Researcher: The target is the C-type lectin lectoxin-Thr1-like, from Crotalus: MNGLCYKVFEEQKNWNDAEMFCRKHKPGCHLAALHSMAESADLAEYVSDYITKKDHVWIGLNDPKKQRNWEWTDRSCIDYLSWHPGEPNNVGNLEFCVILLTVSDYKTWNDVSCDALRPFICQCKF

The starting nanobody is: QVQLQESGGGLVQAGGSLRLSCAASRSIDNINQMNWYRQPPGMQRELVATIYKNGTIYYADSVKGRFTISRDRARNTVYLQMNSLKPEDTGVYYCNAFLRDRDERTLLSYWGQGTQVTVSS

Folding the sequences together gives this model.
């Protein structure tokens, strides 16, 4: 594996449009997947440093079948979890997409509705 | 591009020691963090130790007190001193680095090719 490139985009999109934007941006791009505490910590610091208007940020975890089966959009394994305490809670049975939370400085996750317009992180192989 | 090269792996008896090195092709002063991961046989890769740019260090619970991460900025090298080795420490050890590209406003992650550590009973 050569490496991964992450970029935060402050243009606000719903989850599906954000994923499609990443895919169109370059071959092999998706919304970001997270696989370790070290990756999560560095990405969180990077987002905090570059985002100009603090807002929750989309990552590539969703529940496409609405069965509480989380999947990364890049089809990588679920091998790291960083849910915020009390999450996922599926408020209103409408929360099938995942954000990095501002209250944790982007270190923890929450399930939310996929429809909100938010900044997002693309991850690309290079 | 950054290239990372691990060395220092090998076969060692339980209770023994090894020192792994990860040499970077560029100055590590621009590197946000350097990590050691390991992949035990038939298992997923797991984080072992981290050294951040500011010098803060993290260890996985399974290695705390036995492993020490350090760096030599002059040699652009990060080390993992592994003492009191156990058969459970067997695996391929990978070096990983995160750095910022300020011009592109991106975060980059690079991996080495790995070095085998085998701890016999």
């Amino acid at each position: 594996m050569n490496g991964l490139c992450y970029k935060v985009f402050e243009e606000q999109k719903n989850w599906n449009d954000a994923e499609m934007f990443c895919r169109k941006h370059k071959p092999g791009c998706h919304l970001a997947a997270l696989h370790s505490m070290a990756e999560s910590a560095d990405l969180a610091e990077y987002v905090s440093d570059y985002i100009t208007k603090k807002d929750h940020v989309w990552i590539g975890l969703n529940d496409p079948k609405k069965q509480r089966n989380w999947e990364w959009t890049d089809r990588s394994c679920i091998d790291y979890l960083s849910w915020h305490p009390g999450e996922p809670n599926n408020v209103g049975n409408l929360e099938f997409c995942v954000i990095l939370l501002t209250v944790s400085d982007y270190k923890t996750w929450n399930d939310v509705s996929c429809d909100a317009l938010r900044p997002f992180i693309c991850q690309c192989k290079f | 591009q950054v290239q990372l090269q691990e060395s220092g792996g090998g076969l060692v008896q339980a209770g023994g020691s090894l020192r792994l090195s990860c040499a970077a092709s560029r100055s590590i002063d621009n590197i946000n963090q350097m990590n050691w991961y390991r992949q035990p046989p038939g298992m997923q890769r797991e984080l072992v130790a981290t050294i951040y740019k500011n010098g803060t260090i993290y260890y996985a619970d399974s290695v705390k007190g036995r492993f020490t991460i350090s760096r030599d900025r002059a040699r652009n090298t990060v080390y993992l001193q592994m003492n009191s080795l156990k058969p459970e420490d067997t695996g391929v050890y990978y070096c990983n680095a995160f750095l910022r590209d300020r011009d592109e406003r991106t975060l980059l992650s690079y991996w080495g090719q790995g070095t085998q550590v085998t701890v016999s009973s």

With each chain numbered sequentially, how does the design sit?

Modeller: Every structure and outcome here is computed, not measured. The binder's CDR3 loop pairs its backbone with a target strand, Leu107 with target Tyr6 and Ser109 with target Leu4. Binder Leu107 also nestles among target Tyr6, Asp42, Leu43 and Tyr46. CDR1, CDR2 and the framework meet the target helix beginning at Met37.

Researcher: Is binding diminished in the p.Tyr52Asn variant?

Modeller: No, it is predicted to be enhanced, and Asn52 is carried forward. In CDR2, tyrosine only grazes target Ala41 and asparagine has no steady partner, so contacts don't explain the gain.

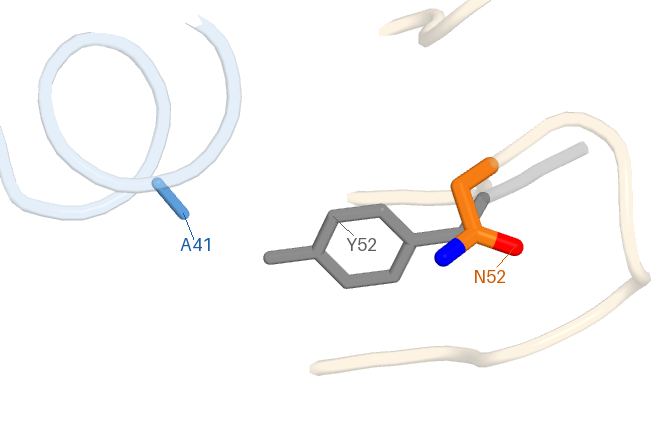
Substitution p.Tyr52Asn, with the old side chain gray, the new one orange and target Ala41 blue. Each close-up shows one of several predicted models, with close polar atoms joined by dashes; the text goes by what most predictions agree on, which may be fewer bonds.

Researcher: Should p.Arg100Lys with p.Arg105Val and p.Leu107Val be considered a gain-of-binding variant?

Modeller: No, predicted binding falls sharply, and no reliable pose emerges. Beforehand, Arg100 forms a salt bridge with target Asp49, Arg105 lies against target Tyr50, and Leu107 fills its pocket. The valines may be too short, but the three effects can't be separated.

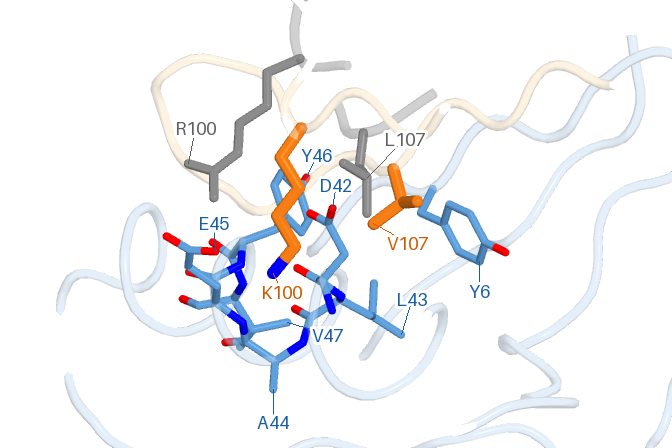
Substitutions p.Leu107Val and p.Arg100Lys, with target Tyr6, Asp42 and Tyr46.

Researcher: In what direction, if any, would p.Arg100Tyr, p.Leu107Asp and p.Leu108Trp move binding?

Modeller: Steeply downward, in the prediction. The pose changes, with Tyr100 on target His56, Asp107 paired with target Arg118, and Trp108 on target Val91. In the original pocket, aspartate would probably be repelled by target Asp42.

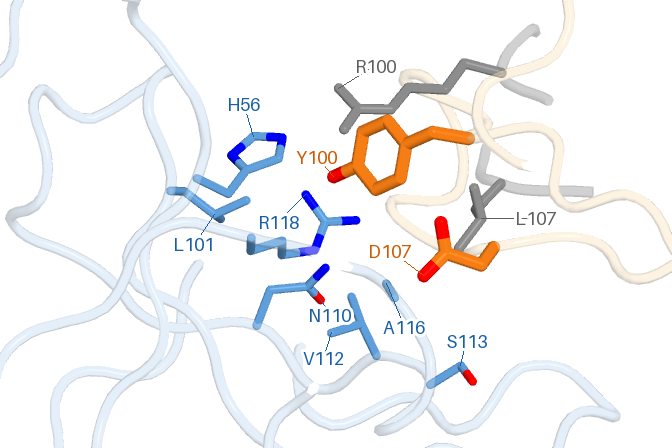
Substitutions p.Leu107Asp and p.Arg100Tyr, with target His56 and Arg118.

Researcher: Do p.Glu104Asp, p.Thr106Ser and p.Leu107Asn diminish binding?

Modeller: Yes, predicted binding is greatly diminished, and the binder's placement is uncertain. The original residues hold the target strand from Cys5 to Lys7. Serine and asparagine offer less nonpolar surface, which may loosen that hold.

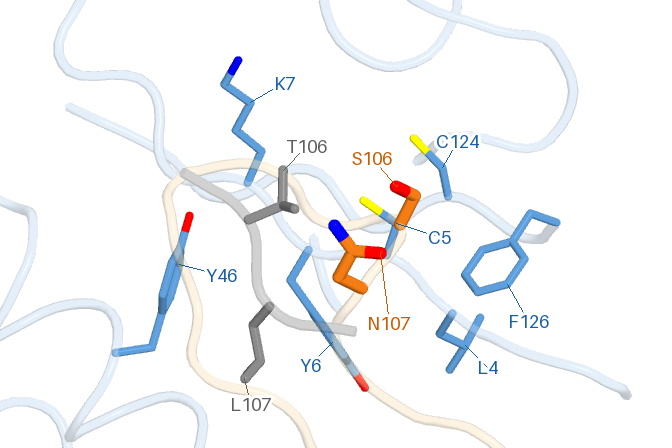
Substitutions p.Leu107Asn and p.Thr106Ser, with target Cys5, Tyr6 and Lys7.

Researcher: Would p.Arg105Ile, p.Ser109Gly and p.Tyr110Glu count as a gain?

Modeller: No, a large loss is predicted, without a dependable pose. This step removes the side chains resting on target Tyr50 and Phe126, while glycine may make the backbone opposite target Leu4 too flexible.

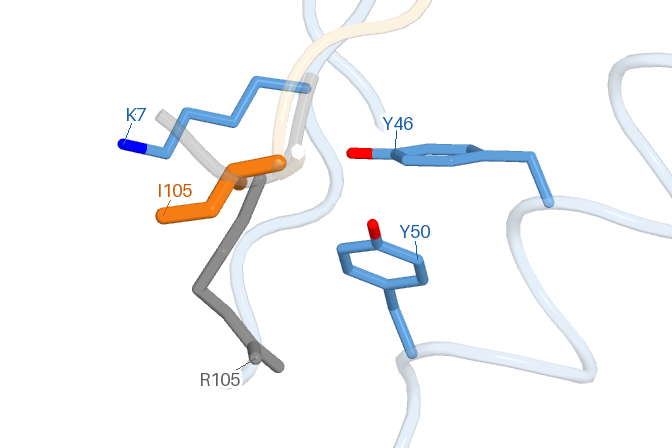
Substitution p.Arg105Ile, with target Lys7, Tyr46 and Tyr50.

Researcher: Which way, if any, would p.Leu108Ile, p.Ser109Thr and p.Tyr110Phe move binding?

Modeller: Downward, as modelled. Residue 108 shifts from target Cys5 to Phe126, which binder Phe110 also touches. Thr109 adds a hydrogen bond to target Leu4, but binder Trp111 loses its backbone bond to target Asn2. The strand pairing may be disturbed.

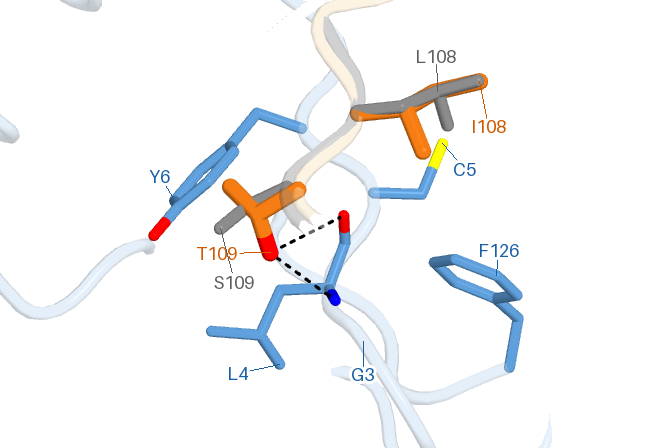
Substitutions p.Ser109Thr and p.Leu108Ile, with target Leu4, Cys5 and Phe126.

Researcher: Is binding diminished with p.Thr50Phe, p.Lys53His and p.Glu104Gln?

Modeller: No, predicted binding improves, and all three join Asn52 in the best design so far. In CDR2, Thr50 merely brushes target Ala38, whereas phenylalanine covers both Met37 and Ala38, a nonpolar patch suited to a ring. His53 gains a hydrogen bond to target Glu45, and Gln104 keeps the backbone bond to target Lys7. The new CDR2 contacts plausibly help, though no substitution is isolated.

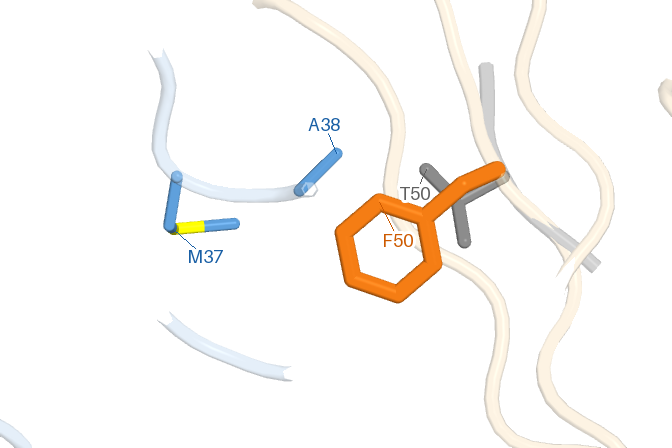
Substitution p.Thr50Phe, with target Met37 and Ala38.

Researcher: Is p.Phe50Val with p.Ser109Tyr and p.Tyr110Phe a gain-of-binding variant?

Modeller: No, it is predicted to bind far worse. Valine gives up most of that patch, while Tyr109 adds contacts with target Leu4, Tyr6 and Glu39, and Phe110 stays on target Phe126. The lost packing may outweigh the additions.

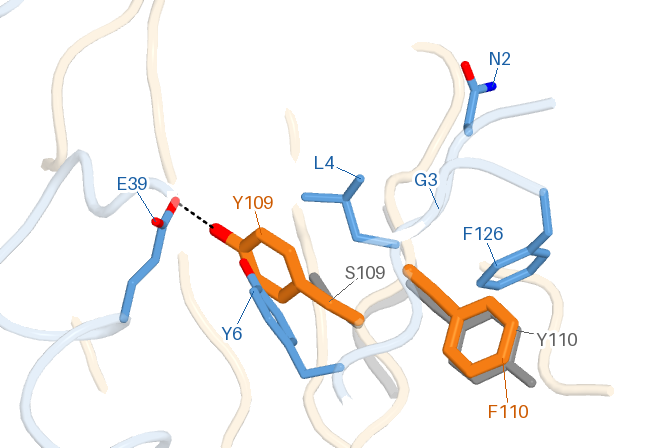
Substitutions p.Ser109Tyr and p.Tyr110Phe, with target Leu4, Tyr6, Glu39 and Phe126.

Researcher: Where, if anywhere, would p.Asn32Ala, p.Tyr58Phe and p.Ser109Leu take binding?

Modeller: Downward, by prediction. In CDR1, residue 32 loses a faint contact with target Glu45. Phe58 still meets target Met37, and Leu109 adds packing against target Leu4. These small differences leave the decline unexplained.

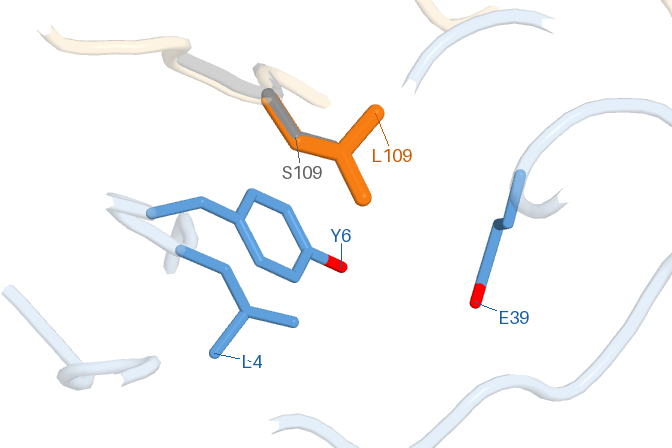
Substitution p.Ser109Leu, with target Leu4, Tyr6 and Glu39.

Researcher: Is binding diminished by p.Gln33Leu, p.Ser109Met and p.Tyr110Ile?

Modeller: Yes, computed binding is diminished. Leucine cannot reproduce Gln33's hydrogen bond to the backbone of target Ala38, and Ile110 hardly reaches target Phe126. Met109 leans on target Leu4, but framework Tyr37 and Leu47 lose packing against target Ser36 to Ala38.

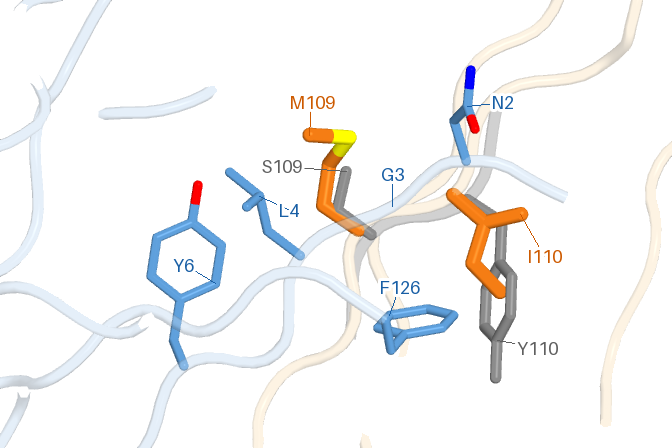
Substitutions p.Ser109Met and p.Tyr110Ile, with target Leu4 and Phe126.

Researcher: Should p.Asn32Arg, p.Asn52Arg and p.Thr106Gln be considered a gain?

Modeller: No, predicted binding is about neutral, so they aren't kept. Arg32 forms salt bridges with target Glu45 and Asp49, and Arg52 with target Asp42 and Glu45, while residue 106 loses target Cys5. Surface salt bridges often barely repay the cost of shedding water, or the effects may cancel.

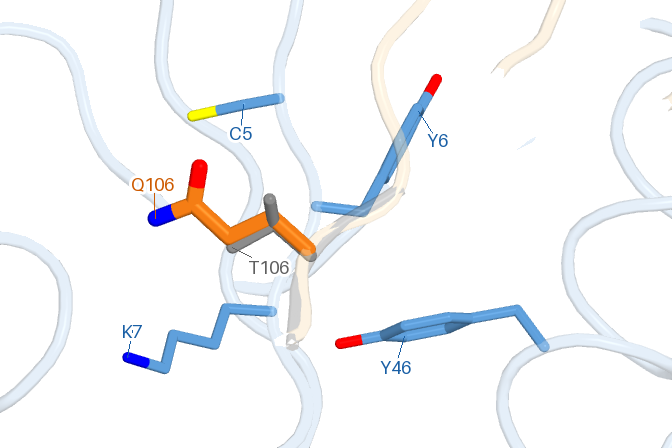
Substitution p.Thr106Gln, with target Cys5 and Lys7.

Researcher: In what direction, if any, would p.Gln104Asn, p.Leu108Ile and p.Tyr110Phe shift binding?

Modeller: Downward, the prediction says. Residue 104 loses its backbone bond to target Lys7, and Ile108 again leaves target Cys5 for Phe126, where binder Phe110 remains. Both steps combining Ile108 and Phe110 fare worse, casting suspicion on that pair.

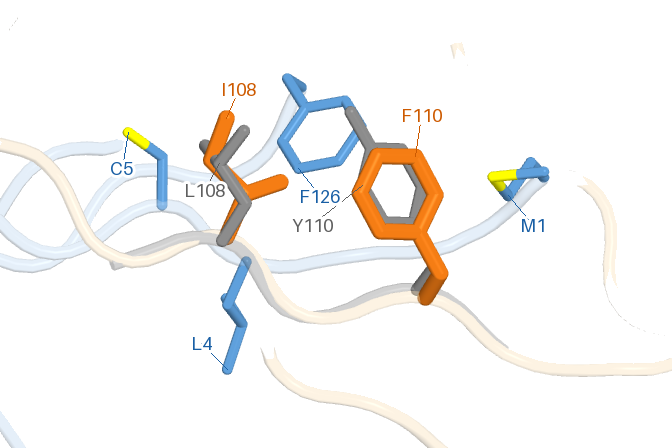
Substitutions p.Leu108Ile and p.Tyr110Phe, with target Cys5 and Phe126.

Researcher: Do p.Ile28Thr, p.Asn30Lys and p.Leu107Lys diminish binding?

Modeller: No, they are predicted to enhance it, and all enter the best design so far. Lys107 retains leucine's backbone bond and packing, and adds a salt bridge with target Asp42. Unlike valine, aspartate or asparagine, it offers a long hydrocarbon stem with a positive tip. That is the likeliest explanation, although the CDR1 substitutions, which have no steady target contact, could act indirectly.

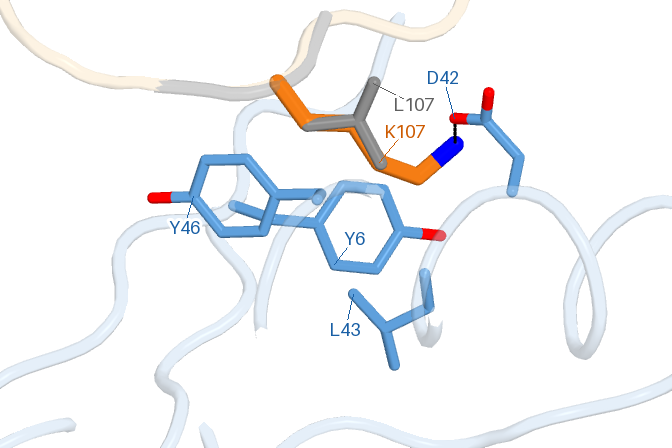
Substitution p.Leu107Lys, with target Tyr6, Asp42, Leu43 and Tyr46.

Researcher: Is p.Ser109Met alone a gain-of-binding variant?

Modeller: No, modelled binding is essentially unchanged, and serine stays. Methionine keeps the backbone bond to target Leu4 and adds packing there, while binder Gln104 loses its bond to target Lys7. The backbone seems to matter most at position 109.

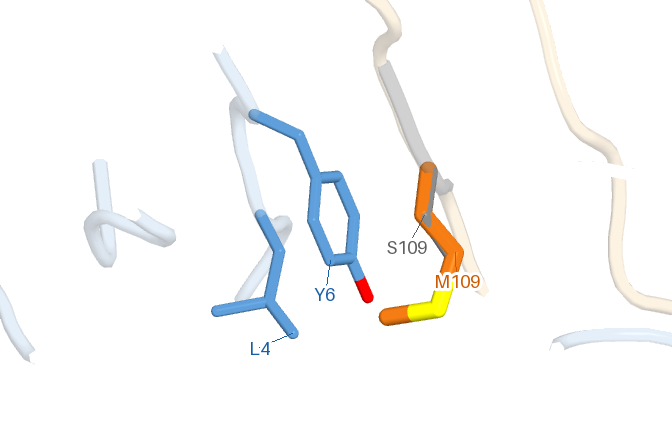
Substitution p.Ser109Met, with target Leu4 and Tyr6.

Researcher: How, if at all, would p.Asn35Val, p.Arg102Trp and p.Thr106Pro move binding?

Modeller: Far downward, as computed, with no trustworthy pose. Beforehand, Asn35 touches target Ala38, Arg102 skims target Tyr50, and Thr106 lies along target Cys5 to Lys7. Proline might distort the pairing stretch of CDR3, but it isn't tested alone.

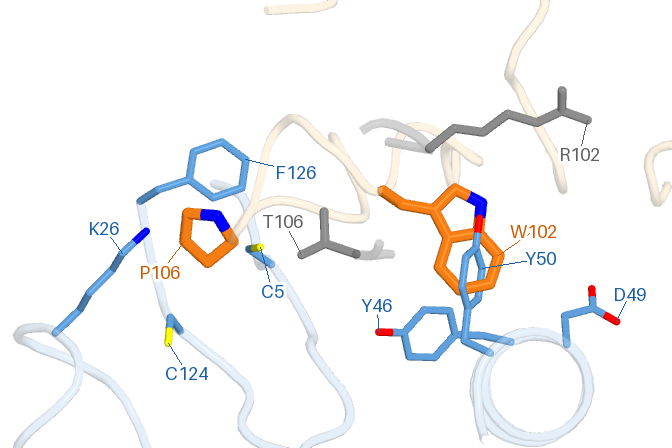
Substitutions p.Thr106Pro and p.Arg102Trp, with target Cys5, Tyr46 and Tyr50.

Researcher: Is binding diminished in the p.Phe98Gly variant?

Modeller: No, it is predicted to be about the same, and phenylalanine stays. Glycine gives up this CDR3 ring's packing against target Ala38, Glu39 and Asp42, so the contacts don't account for the tolerance.

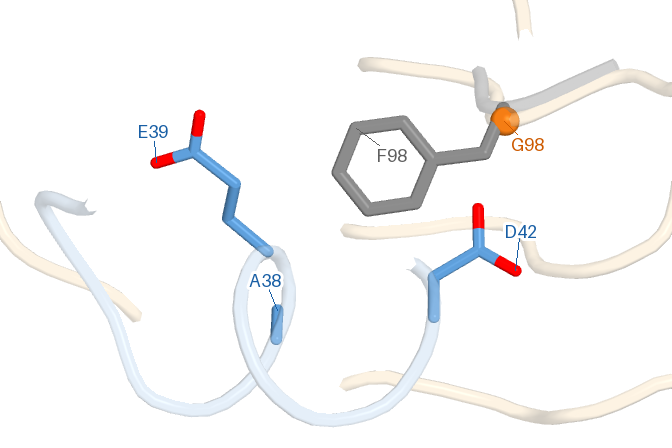
Substitution p.Phe98Gly, with target Ala38, Glu39 and Asp42.

Researcher: Would p.Asn32His, p.Asn52Lys and p.Arg105Tyr count as a gain?

Modeller: No, predicted binding drops heavily, leaving the pose unresolved. In the best design so far, both asparagines hydrogen-bond to target Glu45, and Arg105 to the backbone of target Tyr50. Every step replacing Arg105 fares badly, though always alongside other substitutions.

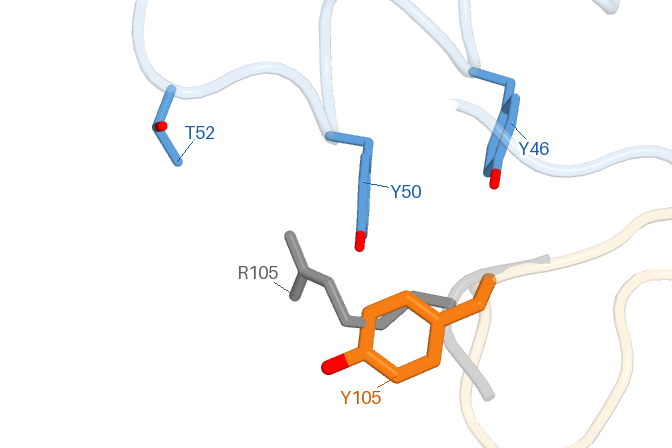
Substitution p.Arg105Tyr, with target Tyr46, Tyr50 and Thr52.

Researcher: In what direction, if any, would p.Asn35Phe move binding?

Modeller: Sharply downward, in the prediction. Phe35 still touches target Ala38, but binder Gln33 loses its hydrogen bond there, and binder Tyr37 loses its hold on target Ser36. The ring is probably too bulky and pries its neighbours away.

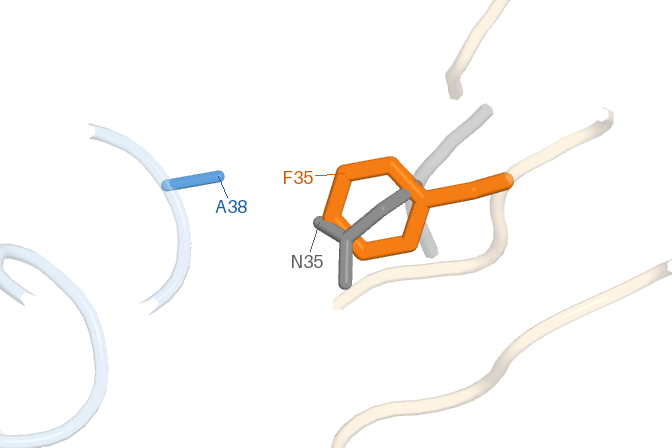
Substitution p.Asn35Phe, with target Ala38.

Researcher: Which design is best overall?

Modeller: The one carrying p.Ile28Thr, p.Asn30Lys, p.Thr50Phe, p.Tyr52Asn, p.Lys53His, p.Glu104Gln and p.Leu107Lys. It is predicted to bind far better than the start, with a confidently modelled interface. Its sequence is: QVQLQESGGGLVQAGGSLRLSCAASRSTDKINQMNWYRQPPGMQRELVAFINHNGTIYYADSVKGRFTISRDRARNTVYLQMNSLKPEDTGVYYCNAFLRDRDQRTKLSYWGQGTQVTVSS

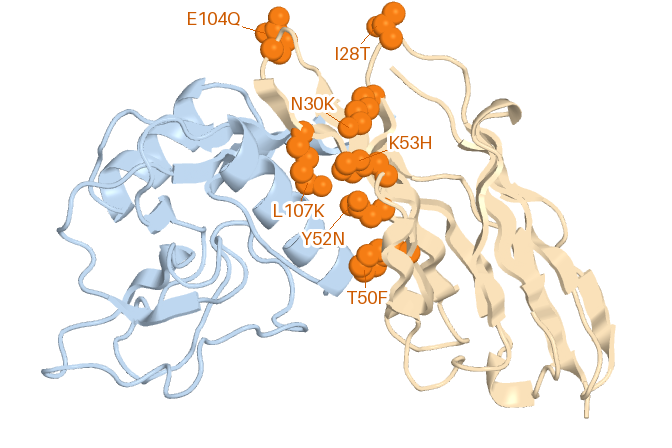
The final complex, with the target pale blue, the binder pale orange and the substituted side chains as orange spheres.

Researcher: What does this target want from a binder?

Modeller: The predictions favor CDR3 backbone pairing through positions 107 and 109, with a long side chain at 107, preferably lysine, that packs against target Tyr6 and Tyr46 and reaches Asp42. Along the helix, they favor an aromatic at binder position 50 over target Met37 and Ala38, and hydrogen-bonding residues at 32, 52 and 53 facing target Glu45. They also support keeping binder Gln33, Arg105, Thr106, Leu108 and Tyr110, though all these preferences rest on combined substitutions. They argue against short or acidic residues at 107 and, most directly, against a bulky ring at 35.